Side-chain swaps in a minibinder against a Parapedobacter DUF4286 protein

The starting design is a 92-residue minibinder that lays its fourth strand and second helix against a DUF4286 domain-containing protein from Parapedobacter. All structures and binding outcomes here come from computed predictions, not measurements.

The target, possibly one domain of the full protein: MYLYNVTIITEDDIREIVRQHIEEHLKHYREATASVALLELLDSPHEGTTYCLQLRAAHNEEIALFQQQYLAPIQAFANQQHTGKVLFFDSVMKYLSSY

The starting binder: MTYEELLDILQRLYDAGGNREETRPLPEGRRVVFSVEYAEEDGEEYVYLYLRYFNRDGLVLVARLKEPAERDLRPYIPIFVHFFLSLVRALQ

Predicted complex (target, then binder):
């Protein structure tokens, strides 16, 4: 079991536009062995608005599909419409235990 | 391992230019591996910054920052390292 996290840092003045675009791309996300959530970090130590996409996936292949089908279009929009104002980090974690 | 230590290493590797990798051993068989890699995709060059955290059982966390190679990443490295360290601390 894996957690794939995408941290999305945006300037505050475009935060709602960026959020709406993310939600539009994800509203039809459906996979049998994976799930995605959109979160906002409330106590960020840096300027801007921080969102997180968290994908729980059984296999690495589901992460790769998510990157290609959902994340790439979201990132392309941000780079085209808001050049330099939206920053993306991603990270993959392996679940060691779950309760 | 401190934020300042991780930051100093990754900034130095990025500033050196080209493909770089460095391992920082940690107690109890853990380690962090720092990587800077350049690769071309569809005629455009990208830079990849990686931070990988291993415990004694293997790779637990991979964090990545991918941007066009012409973009200056120095303003972004501090934020990237901060998020990585926050995730490592959550895994302990």
């Amino acid at each position: 079991m894996y957690l794939y996290n995408v941290t999305i840092i945006t300037e505050d003045d475009i935060r709602e536009i960026v959020r709406q675009h993310i939600e539009e791309h994800l509203k039809h996300y459906r996979e049998a062995t994976a799930s995605v959530a959109l979160l906002e970090l409330l106590d960020s130590p840096h300027e801007g608005t921080t969102y997180c996409l968290q994908l729980r996936a059984a296999h690495n292949e589901e992460i790769a599909l998510f990157q290609q089908q959902y994340l790439a279009p979201i990132q392309a929009f941000a780079n085209q419409q808001h050049t330099g104002k939206v920053l993306f980090f991603d990270s993959v974690m392996k679940y060691l235990s779950s309760y | 391992m401190t934020y300042e230590e991780l930051l100093d290493i990754l900034q130095r590797l990025y500033d050196a230019g080209g493909n770089r990798e460095e391992t920082r051993p940690l107690p109890e068989g853990r380690r962090v591996v720092f990587s800077v890699e350049y690769a071309e995709e569809d005629g455009e060059e990208y830079v990849y910054l990686y931070l990988r955290y291993f415990n004694r059982d293997g790779l637990v966390l991979v964090a990545r920052l991918k941007e066009p190679a012409e973009r200056d990443l120095r303003p972004y490295i501090p934020i990237f390292v901060h998020f990585f360290l926050s995730l490592v601390r959550a895994l302990q």

The binder's strand extends the target's sheet: Val60, Val62 and Arg64 make backbone hydrogen bonds with target Lys94, Val92 and Asp90, respectively, and Arg64 adds a salt bridge to Asp90. Binder Leu61 rests on target Met93, and Leu65 on target Phe89. From the binder's helix, Ile79, Phe80 and Phe83 gather around the same Phe89, while Tyr76 meets target Leu87, His82 target Pro45, and Leu91 target Met93.

Each candidate makes one swap in the baseline, the best binder so far, and is compared with it. The starting design is the first baseline.

The first candidate, p.Val62Ala in the strand, is predicted to be neutral. The hydrogen bond to target Val92 belongs to the backbone, so alanine keeps it. New contacts from binder Glu67 to target Leu87 and from binder Arg71 to target Gly84 bring no evident gain.

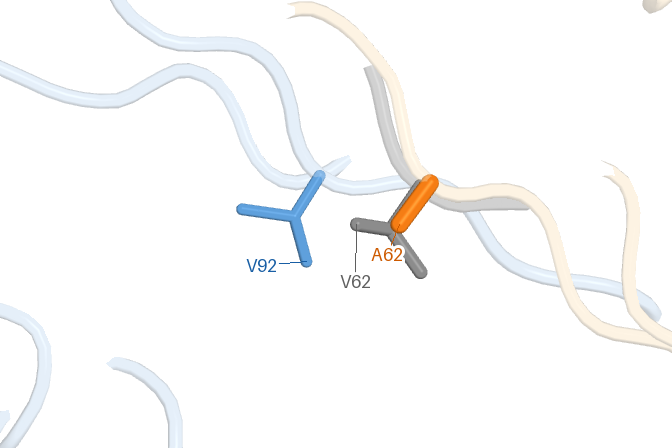
The p.Val62Ala swap beside target Val92, with the old side chain in gray, the new one in orange and the target in blue. These views use one predicted model apiece and draw its polar contacts as dashes; the text goes by what most predictions agree on, which may be fewer bonds.

In the helix, p.Leu87Ile leaves predicted binding about the same. The binder's leucine only grazes target Ser91 and Met93. Isoleucine settles against Met93, but binder Leu91 loses its hold there, so one contact may simply replace another.

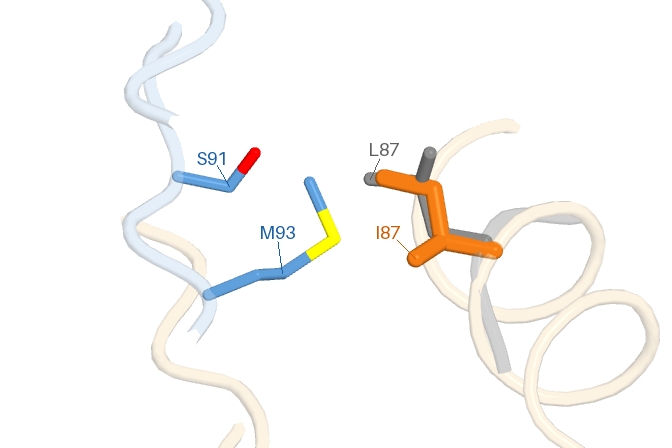
The p.Leu87Ile swap with target Ser91 and Met93.

The helix swap p.Tyr76Met is also predicted to be neutral. Both side chains lie against target Leu87, which suggests that this nonpolar contact does not need an aromatic ring.

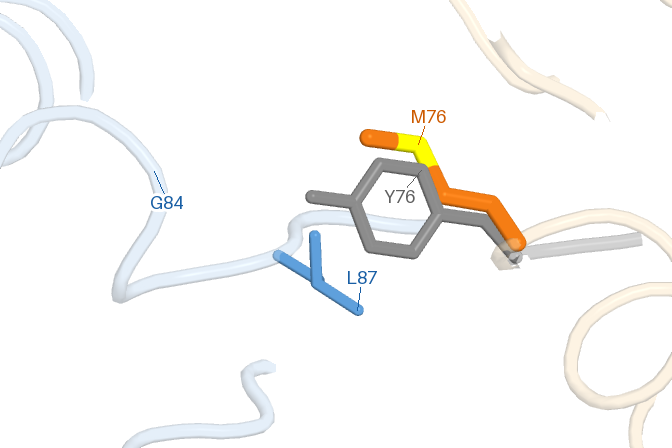
The p.Tyr76Met swap with target Gly84 and Leu87.

Back on the strand, p.Val60Ile gives a comparable predicted binder. Isoleucine keeps the backbone bond to target Lys94, and its longer side chain reaches target Leu96, apparently to little effect.

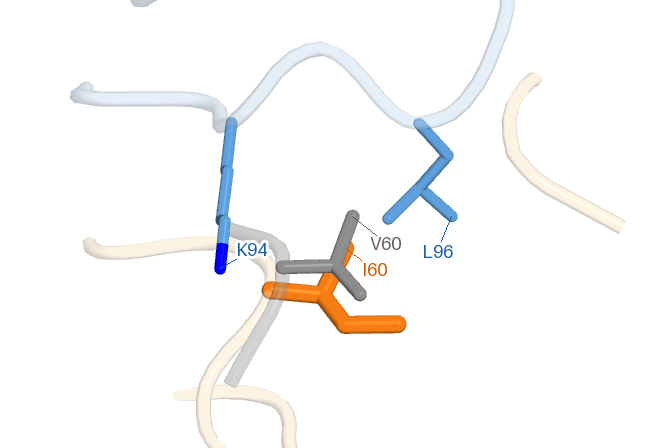
The p.Val60Ile swap with target Lys94 and Leu96.

Shortening the same residue with p.Val60Ala is predicted to be neutral. Alanine loses the backbone bond and merely brushes target Val92, Met93 and Lys94, while binder Leu91 slips off Met93. This end of the strand pairing seems to contribute little.

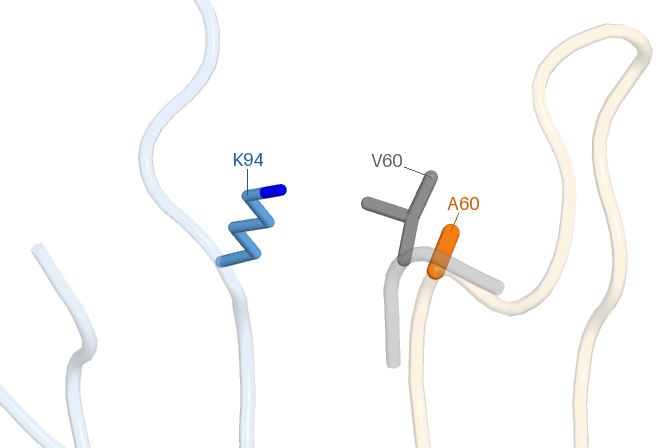
The p.Val60Ala swap with target Lys94.

With p.Val62Lys, the candidate is predicted to bind about as tightly as the baseline. Lysine brings a positive charge but finds no new partner, and the backbone bond to target Val92 persists.

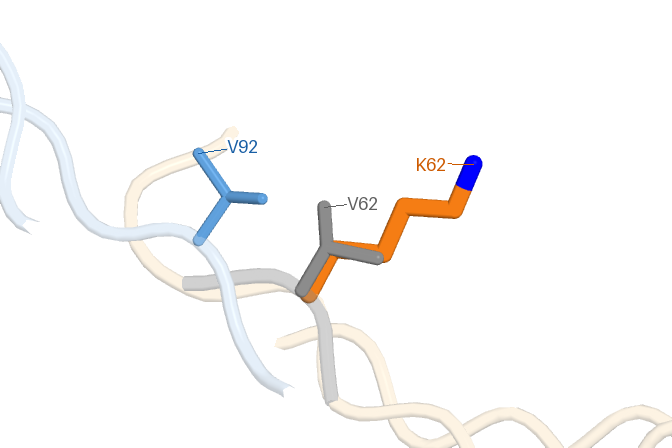
The p.Val62Lys swap with target Val92.

Farther along the strand, p.Glu67Ile makes no appreciable difference to predicted binding. Glutamate and isoleucine both just skim target Leu87, so the added nonpolar surface seems to go unused. The starting design is still the baseline.

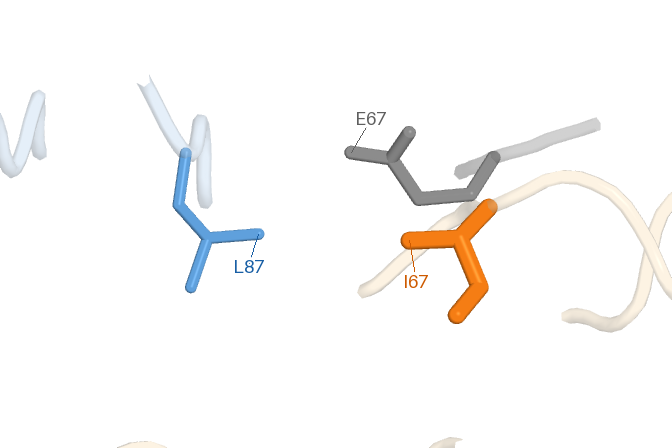
The p.Glu67Ile swap with target Leu87.

The candidate with p.Ala63His, in the middle of the strand, is predicted to bind far more tightly. Alanine scarcely reaches target Asp90 and Ser91, whereas histidine lies against target Phe89 and hydrogen-bonds to Ser91. Binder Ile79 also gains contact with target Ile9. A flat ring with polar nitrogens plausibly suits a site where an aromatic side chain sits beside a hydroxyl. This candidate becomes the baseline.

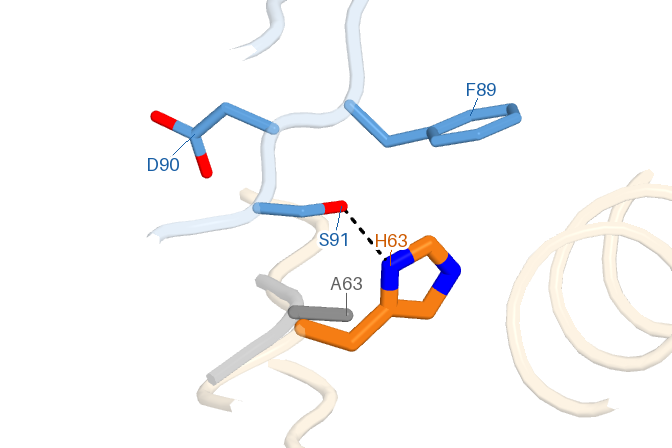
The p.Ala63His swap with target Phe89, Asp90 and Ser91.

In the loop between strand and helix, p.Arg71Leu is predicted to be deleterious. In this baseline, arginine hydrogen-bonds to the backbone of target Gly84. Leucine's side chain cannot do so and finds no lasting contact, which probably explains the cost. Contacts with target Ile9 and His46 also pass from binder Ile79 to Phe83. Arginine stays.

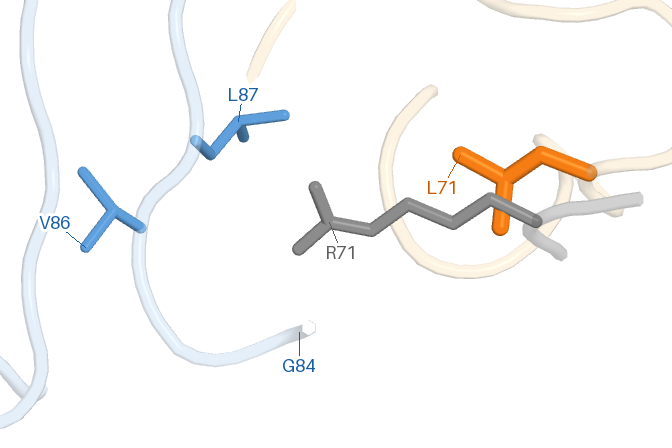
The p.Arg71Leu swap with target Gly84, Val86 and Leu87.

The helix swap p.Ile79Ser yields a poorer predicted binder. Isoleucine covers target Ile9, Pro45 and His46. Serine hydrogen-bonds to His46 and touches target Phe89 but gives up Pro45 and Ile9, the latter now met by binder Phe83. The new polar bond apparently does not repay the lost nonpolar cover.

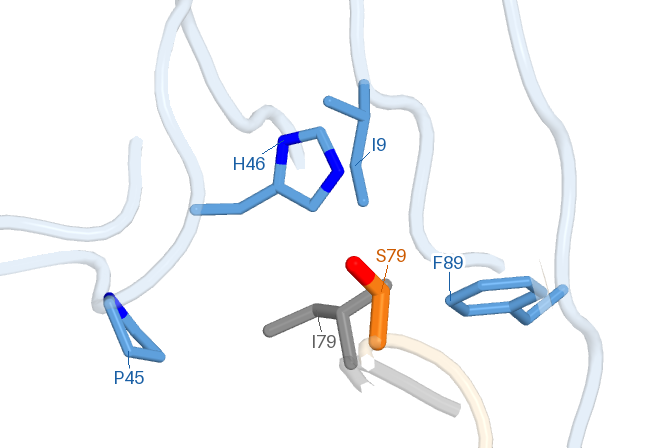
The p.Ile79Ser swap with target Ile9, Pro45, His46 and Phe89.

On the strand, p.Leu65Lys is predicted to be neutral. Leucine sits against target Leu87 and Phe89. Lysine keeps the Phe89 contact and trades the other for a hydrogen bond to the backbone of target Phe88. Meanwhile binder Phe83 gains target Pro45 and binder Ile79 loses target Ile9. Gains and losses may cancel, and the swap is not kept.

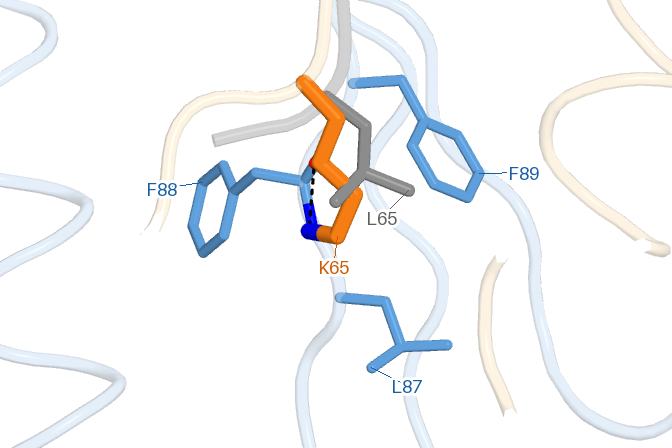
The p.Leu65Lys swap with target Leu87, Phe88 and Phe89.

In the helix, p.Leu87Phe gives a far better predicted binder. The binder's leucine by now rests on target Met93, but phenylalanine spans target Asn5, Ser91 and Met93. Binder Arg71 also settles against target Gly84, and binder Tyr76 against target His46. The broad ring probably covers a stretch of sheet that neither leucine nor the earlier isoleucine fills. The baseline now carries both His63 and Phe87.

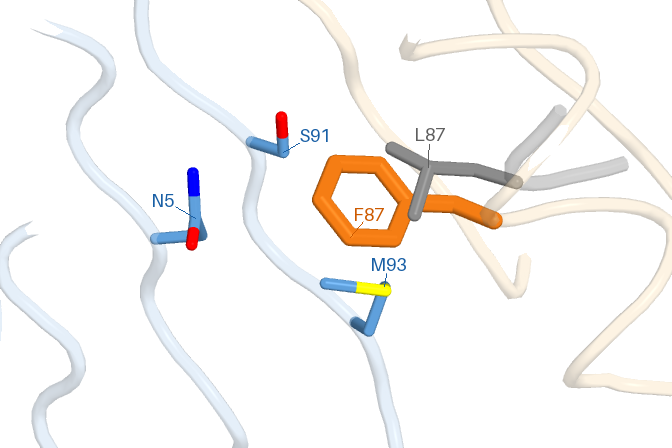
The p.Leu87Phe swap with target Asn5, Ser91 and Met93.

Near the start of the helix, p.Pro75Thr is predicted to be deleterious. Proline only brushes target His46, and threonine has no stable partner. Elsewhere, binder Glu67 leaves target Leu87 and binder Arg71 releases target Gly84, although binder Leu91 meets target Met93. The effect may be indirect, with the rigid proline helping to position the neighboring loop.

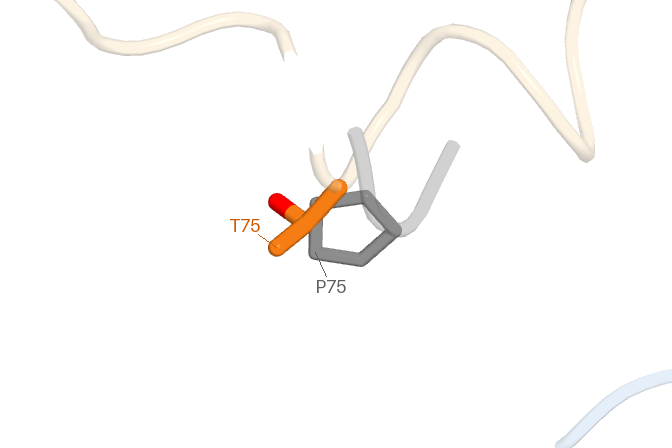
The p.Pro75Thr swap, with no target residue near enough to be drawn.

Made on the current baseline, the p.Val62Lys candidate is predicted to bind more weakly. The backbone bond to target Val92 survives, but binder Glu67 loses target Leu87 and binder Tyr76 loses target His46. The local contacts do not explain the result. Since the same swap is predicted to be neutral in the starting design, its effect seems to depend on the surrounding sequence.

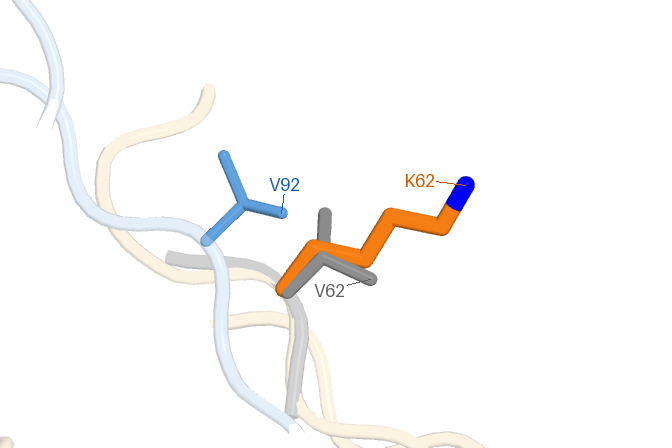
The p.Val62Lys swap beside target Val92.

Repeating p.Val60Ile on this baseline leaves predicted binding essentially unchanged. Valine here already touches target Leu96 and bonds to the backbone of target Lys94, and isoleucine does the same. Valine is retained.

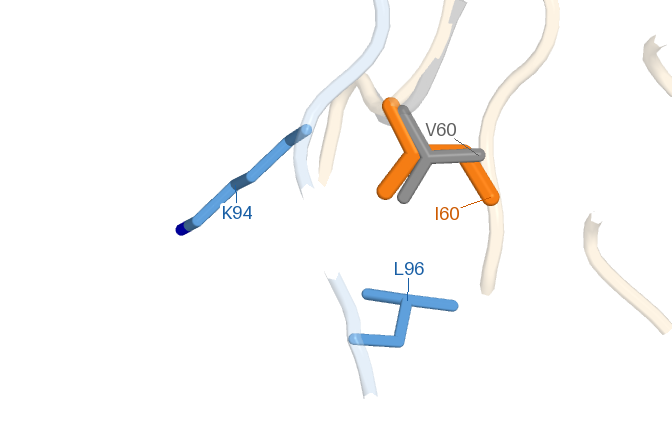
The p.Val60Ile swap beside target Lys94 and Leu96.

With p.Ile79Tyr in the helix, the candidate is predicted to bind far more weakly. Tyrosine keeps the baseline's contacts with target Ile9, His46 and Phe89 but loses Pro45, and binder Tyr76 parts from His46. Serine at this position also loses Pro45, which suggests a site fitted to isoleucine's size and shape, though the contacts alone do not account for so large a drop.

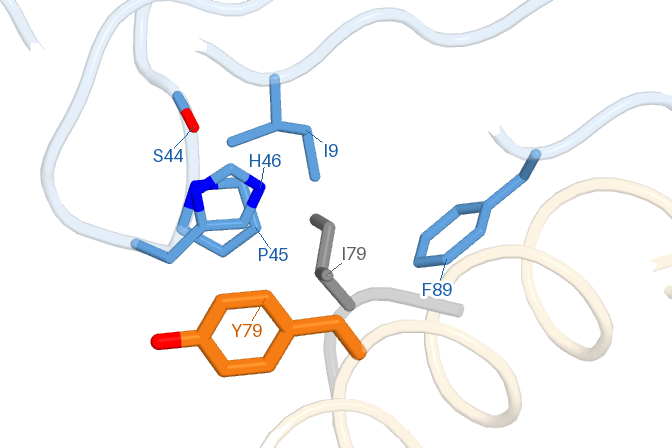
The p.Ile79Tyr swap with target Ile9, Ser44, Pro45, His46 and Phe89.

The best design overall carries p.Ala63His and p.Leu87Phe, has a confidently modelled interface, and is predicted to bind far more tightly than the starting design.

Its sequence: MTYEELLDILQRLYDAGGNREETRPLPEGRRVVFSVEYAEEDGEEYVYLYLRYFNRDGLVLVHRLKEPAERDLRPYIPIFVHFFLSFVRALQ

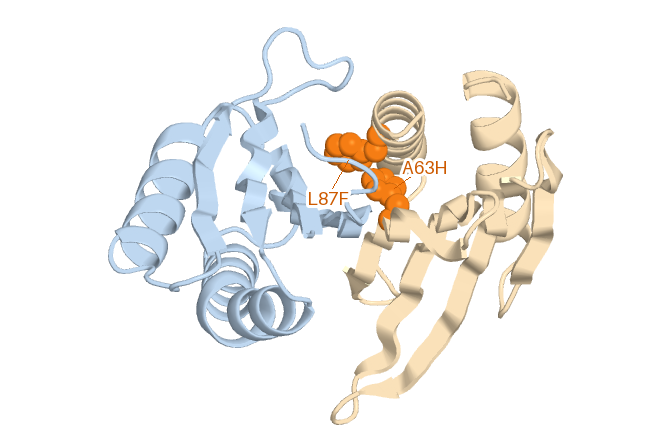
The whole final complex, with the target in pale blue, the binder in pale orange and the side chains that differ from the start as orange spheres.

Against this target, the predictions favor a binder strand paired with target Asp90 to Lys94, backed by a helix that covers the sheet around target Phe89 and Met93. The large predicted gains come from rings placed where smaller side chains fall short: histidine at binder position 63, against target Phe89 and Ser91, and phenylalanine at binder position 87, across target Asn5, Ser91 and Met93. The predictions also favor keeping the binder's branched, nonpolar Ile79, its hydrogen-bonding Arg71 and its rigid Pro75. Binder Leu61, Arg64, Phe80, His82 and Phe83 line the modelled interface too, but no swap tests them.

Binder positions 60, 65, 67 and 76 tolerate the swaps tried, without predicted gain. The choices the predictions disfavor are a small polar or bulky aromatic side chain at 79, leucine at 71, threonine at 75 and, once His63 and Phe87 are in place, lysine at 62.